A phenylalanine on a loop of the target, an Fe2+/Zn2+ uptake regulation protein from Eubacteriales, marked one end of the binding site. Several side chains of a 69-residue helical minibinder gathered around its ring, and the rest of the interface ran across neighbouring helices and strands.

The target sequence, possibly one domain of the protein: MGRKEYKTKSRKLILQYLIEEKEHTVSISDILDFLKEQEELVNVSTIYRYLDKLVSEGKVMKYQNEEGKKAVFQYIEEENTCHQHLHMQCVKCGRVIHLNCGFMEEIKAHMMEHHRFRLQCHNSILYGICSECEEK

The starting binder: SLKERELREVMAETFMRSGYLQLLPEVERQIREQGARRGLSEATVREIQLDMKFFMAEKFAEELRRLNQ

Folding the sequences together gives this model.
């Protein structure tokens, strides 16, 4: 009886933390620290098992550093929340160019239709330096 | 005026190149990560990344032509 409730509570807390920190990657030690603050005693192998499940379900991304020794994780928003208008902004003068509203939709559609990948857009703004500012 | 039109065209070209170079690596990263979840081989992942590279280059070129009209 308590085993099922225990797994459900710890899994809810882990998922909650990942959603709250969705703008960043988080490590196992970050999750452990969060669970300690919530007074939830969970060993590392249990956390990895749940994270692997979330990764297999497409709810979480797993990244590894260049050496392949550290894993970090990031929540994937289920909804395709990319803005319909991709913007480009000069970091020097602030000038903005608005791209065609269908531009990103065509890229997302191609990726889904031909490869079954769902493109997740985290940013609606691309940054650069316009030619006028670059010449100065 | 002519100078204003020329400036907009140069700005659009610069931004489109910058936008392609910023967006493509993110798409390639997502393909690698989602491909790993599906157990796709590195060769299959690279083929998909290559397709997206050419498709996106074409779309950025099309958008550049639209902005220069």

All structures and effects on binding described here were computed, and none was measured. Each round made one substitution in the reference, the best design up to that point.

## Round 1: V27A

Binder V27, in helix 2, lay against target M111 and L119. Trimming it to alanine decreased predicted affinity, and the variant could not be placed reliably on the target. Lost hydrophobic contact may have been responsible in this setting. The starting design remained the reference.

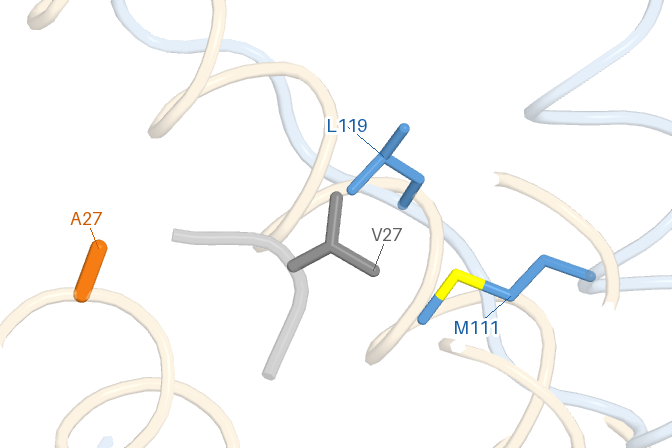
V27A laid onto the earlier design's pose beside target M111 and L119, with the old side chain gray, the new one orange and target residues blue. Here and below, any dashes link polar atoms that lie close in one sampled model; the description keeps to bonds found in a majority of the models.

## Round 2: A12Q

In the binder's first helix, A12 only grazed target I97. With glutamine there, predicted affinity increased, and the variant became the reference. Q12 itself made no consistent contact with the target. Elsewhere, binder M16 came to rest on target M88, while binder V10 left target S131. The benefit was probably indirect, perhaps a resettling of this end of the binder.

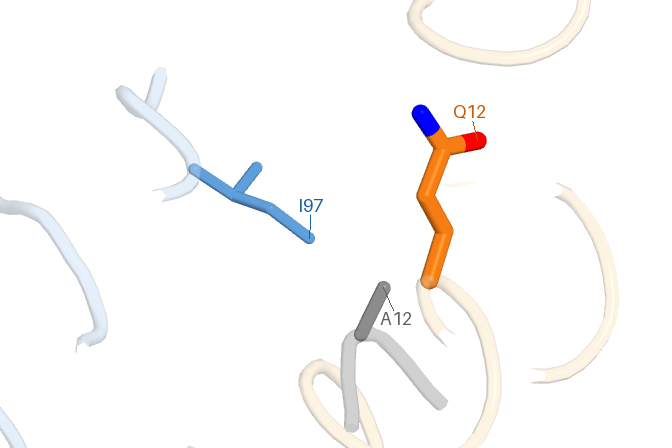
A12Q near target I97.

## Round 3: L23V

Binder L23, in helix 2, touched target M104 and was shortened to valine. Predicted affinity fell sharply, so the substitution was dropped. No dependable binding geometry emerged. Valine reaches less far than leucine and is less comfortable in a helix, and either property could have mattered.

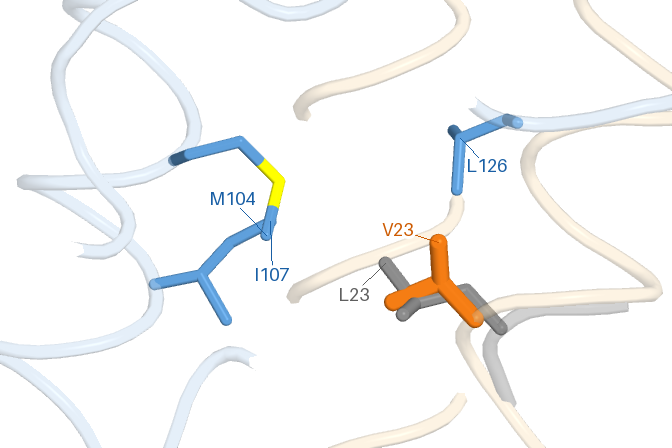
L23V with target M104, I107 and L126.

## Round 4: E63H

From helix 3, binder E63 lay along target L99, N100 and F103 and hydrogen-bonded to the backbone of N100. Histidine in its place lowered predicted affinity and was not kept. H63 retained only the contact with L99. The ring apparently could not reproduce both the glutamate's backbone bond and its fit against F103.

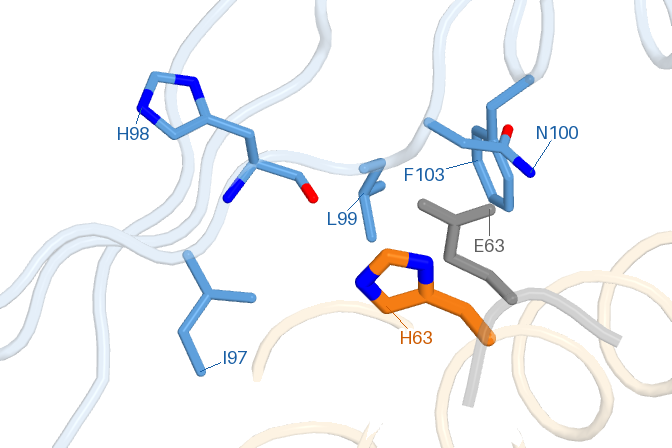
E63H with target I97, H98, L99, N100 and F103.

## Round 5: E63Q

The same glutamate, bonded to the target's N100 backbone and touching L99 and F103, was next exchanged for glutamine. The result was a large decrease in predicted affinity, and E63 stayed. The model found no convincing placement for this variant. Because glutamine has nearly the same shape, the two rounds suggested a need for the carboxylate, a strong hydrogen-bond acceptor. The contacts did not explain why glutamine fared worse than histidine.

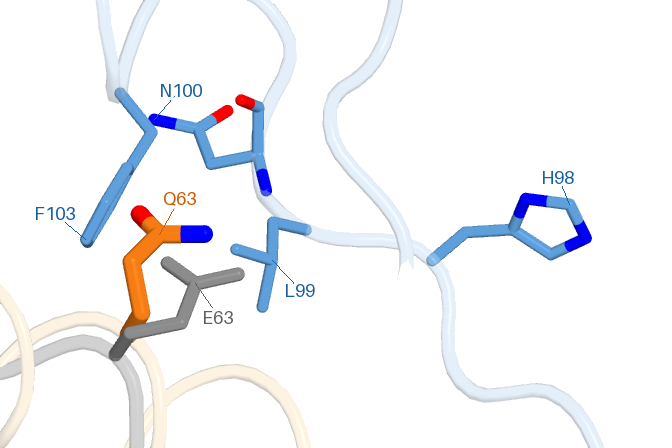
E63Q laid onto the earlier design's pose, with target H98, L99, N100 and F103.

## Round 6: D51N

Binder D51, also in helix 3, hydrogen-bonded to target H110 and H115 and rested against the latter. Predicted affinity decreased when it became asparagine, leaving the reference unchanged. The variant's position on the target was uncertain. A carboxylate can accept hydrogen bonds on both oxygens, whereas an amide turns one of them into a donor and removes the charge, which plausibly suited the histidine pair less well.

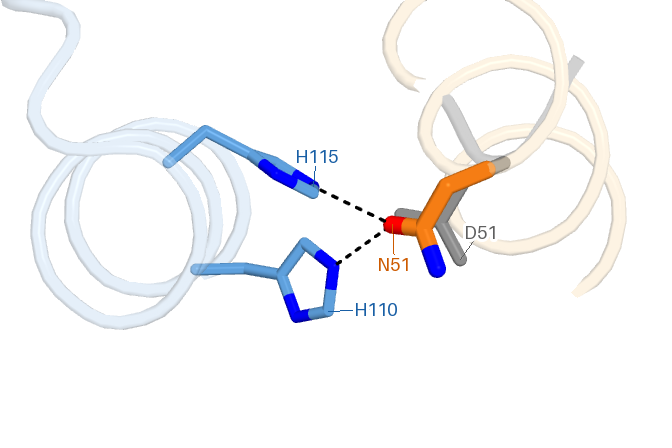
D51N with target H110 and H115.

## Round 7: Q22Y

Binder Q22 reached from helix 2 to a target strand, touching L126 and hydrogen-bonding to the backbone of Y127. Substituting tyrosine brought a steep drop in predicted affinity, and the variant was discarded. It had no trustworthy bound arrangement. A glutamine amide can pair with exposed backbone at a strand edge, and a bulky ring probably could not do the same.

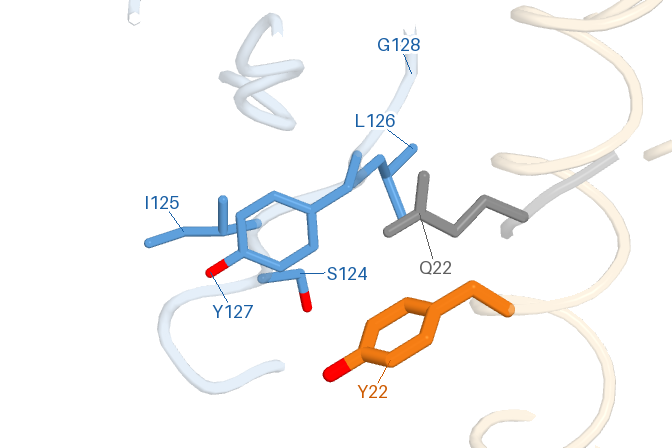
Q22Y beside target S124, I125, L126, Y127 and G128.

## Round 8: G35A

Binder G35, late in helix 2, made only glancing contact with target F117. Alanine added a methyl group here, and predicted affinity decreased greatly, so the glycine was retained. The complex could not be modelled with confidence. Alanine usually stabilizes a helix relative to glycine, so the cost may have come from crowding near F117 or within the binder.

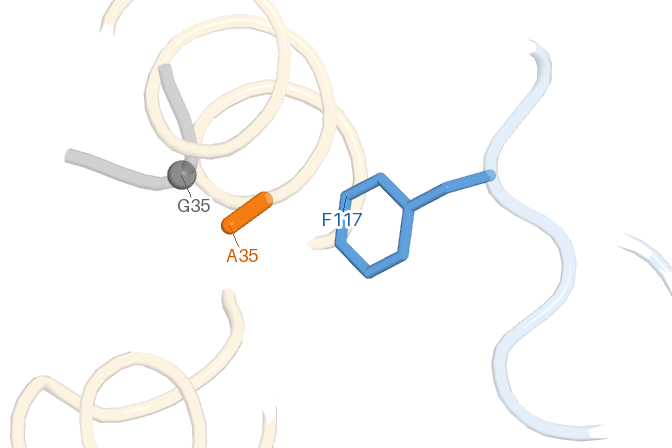
G35A next to target F117.

## Round 9: T14P

At the start of helix 2, binder T14 brushed target I129 and E134. Proline raised predicted affinity and joined A12Q in the reference. P14 sat against target S131 and E134, and binder R17 gained a salt bridge to E134. Proline is well tolerated in the first turn of a helix, where its missing backbone NH costs little, and its rigidity may have helped position this segment.

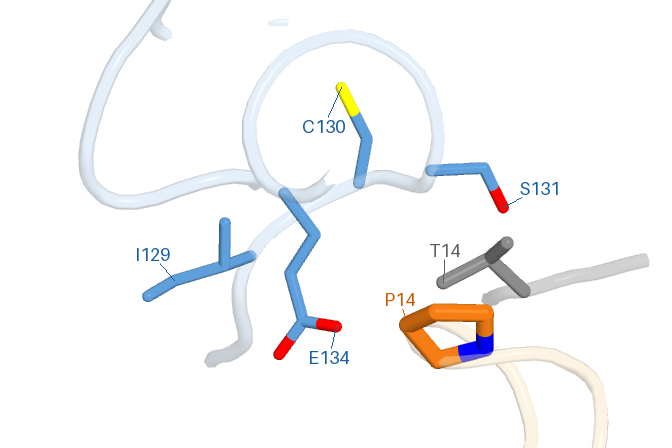
T14P with target I129, C130, S131 and E134.

## Round 10: L40Y

Binder L40, in the loop between helices 2 and 3, leaned on target F117. Predicted affinity was essentially unchanged with tyrosine, and the reference kept its leucine. Y40 touched the same ring, while binder P14 lost its contact with target S131. The loop seemed to have room for an aromatic side chain without profiting from it.

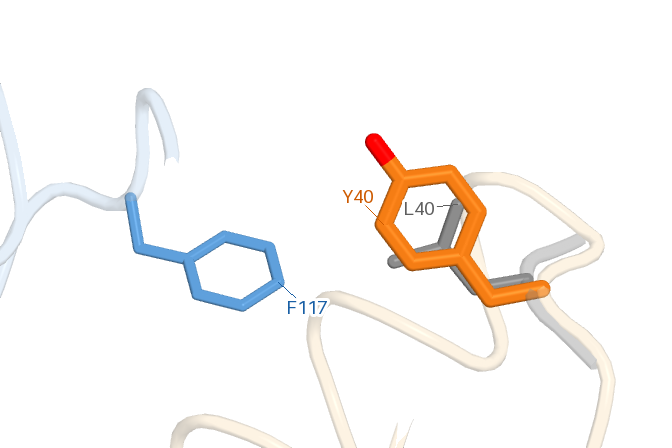
L40Y beside target F117.

## Round 11: Q22F

Binder Q22, still against target L126 and bonded to the Y127 backbone, was now replaced by phenylalanine. A large loss of predicted affinity followed, and the substitution was set aside. Again the binder could not be positioned reliably. Since both aromatics behaved alike, the tyrosine hydroxyl was unlikely to have been the problem. The missing amide or the bulk of the ring was the more probable cause.

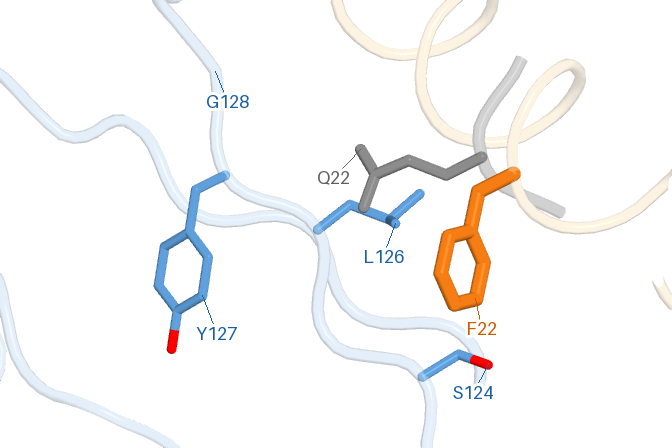
Q22F beside target S124, L126, Y127 and G128.

## Round 12: V27A

The substitution from round 1 was tried in a reference that now carried A12Q and T14P, where binder V27 touched only target L119. This time predicted affinity increased, and V27A was carried forward. A27 kept the L119 contact, and binder K59 gained one with target I107. The salt bridge from binder R17 to target E134 was lost, as was the contact of binder M52 with target H110.

With valine no longer reaching M111, trimming it may have cost little and let the helices settle differently. The opposite outcomes indicated that its effect depended on the rest of the binder.

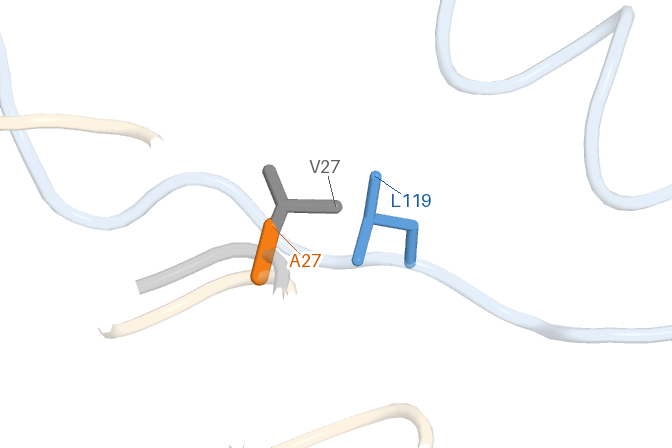
V27A with target L119.

## Round 13: G35W

Binder G35, still at the margin of target F117, was replaced by tryptophan. Predicted affinity went down, and the reference stood. W35 lay against target R116 and F117, and binder Q30 also reached F117. However, binder A27 and Q30 both lost target L119, and binder R38 lost its hydrogen bond to the target's H115 backbone. Any added side chain here may disturb how helix 2 sits, with tryptophan perhaps recovering part of the cost through its own contacts.

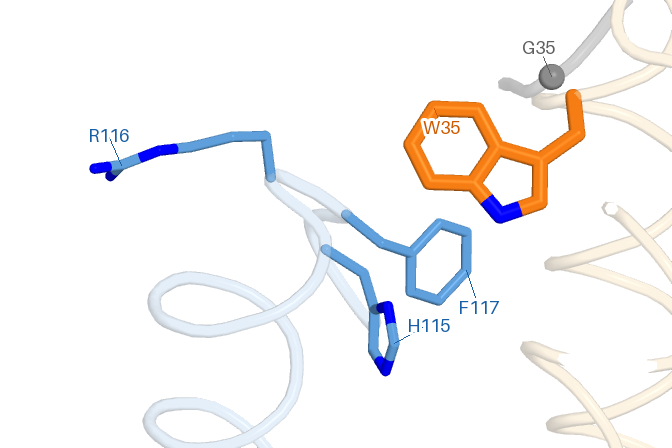
G35W with target H115, R116 and F117.

## Round 14: L23F

By this stage, binder L23 nestled among target L86, N123 and L126. Enlarging it to phenylalanine cut predicted affinity severely, so leucine remained. F23 contacted target M104 and C121 instead, giving up the leucine's partners. Taken with L23V, this suggested a site sensitive to shape, where hydrophobicity alone was not enough.

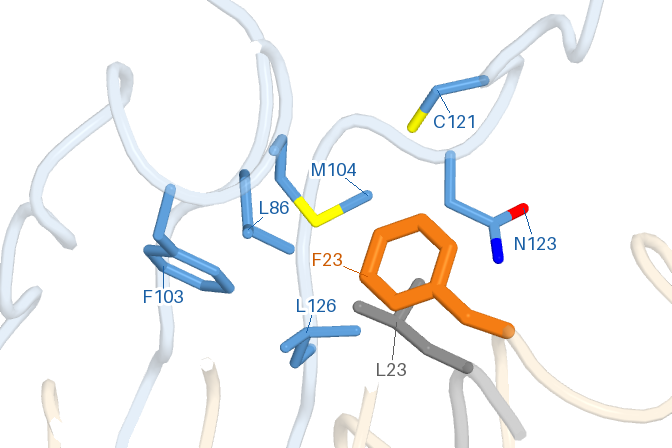
L23F with target L86, F103, M104, C121, N123 and L126.

## Round 15: I48V

Binder I48, in helix 3, rested on target H115 and F117. Valine made no appreciable difference to predicted affinity and was not adopted. V48 preserved both contacts, so isoleucine's extra carbon appeared to contribute little.

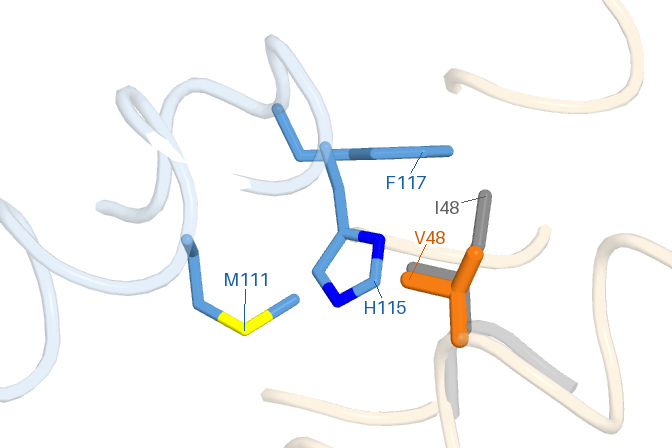
I48V with target M111, H115 and F117.

## Round 16: M52L

One helical turn further along, binder M52 touched target M111. With leucine, predicted affinity held about level, and the reference was unchanged. L52 still met M111, although binder K59 no longer lay against target E106. A hydrophobic side chain of similar size seemed sufficient here.

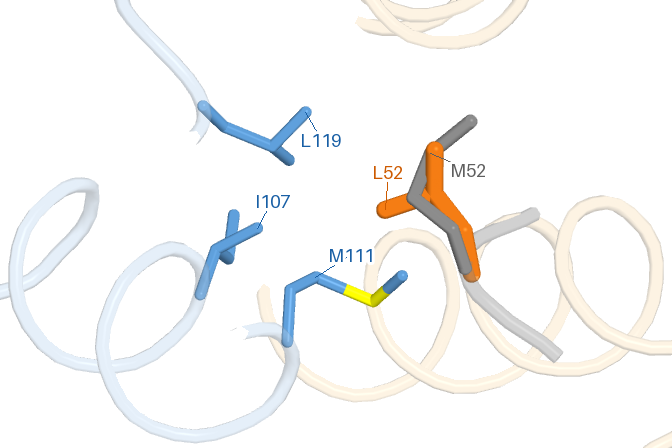
M52L with target I107, M111 and L119.

## What the predictions favored

The best design came from round 12 and carried A12Q, T14P and V27A. Its interface was modelled with confidence, and its predicted affinity was much higher than that of the starting binder.

The final sequence: SLKERELREVMQEPFMRSGYLQLLPEAERQIREQGARRGLSEATVREIQLDMKFFMAEKFAEELRRLNQ

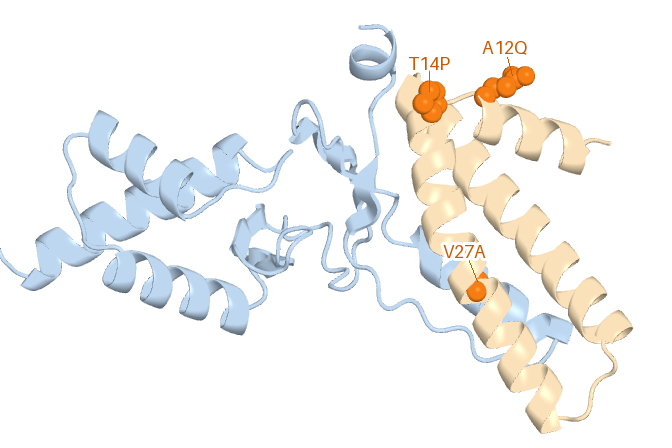
The whole final complex, with the target pale blue, the binder pale orange and the side chains that differ from the start as orange spheres.

The predictions favored a hydrophobic interface held by specific polar anchors. Binder Q22 and E63 bonded to the target backbone at Y127 and N100, and binder D51 to the target's H110 and H115 side chains. Aromatics at 22 and neutral replacements for either acid were disfavored. Binder Q30, Q34 and R38 added backbone bonds along the target loop around F117, while binder F15, I31, F55 and F60 supplied nonpolar contacts, though none of these was varied.

At binder position 23, the predictions preferred leucine to both a smaller and a larger side chain, and at 35 they preferred glycine. Positions 40, 48 and 52 tolerated the hydrophobic alternatives tried, without gain. The improvements came from glutamine at 12, probably acting indirectly, proline at the start of helix 2, and alanine at 27, which was favored only once the other two were in place.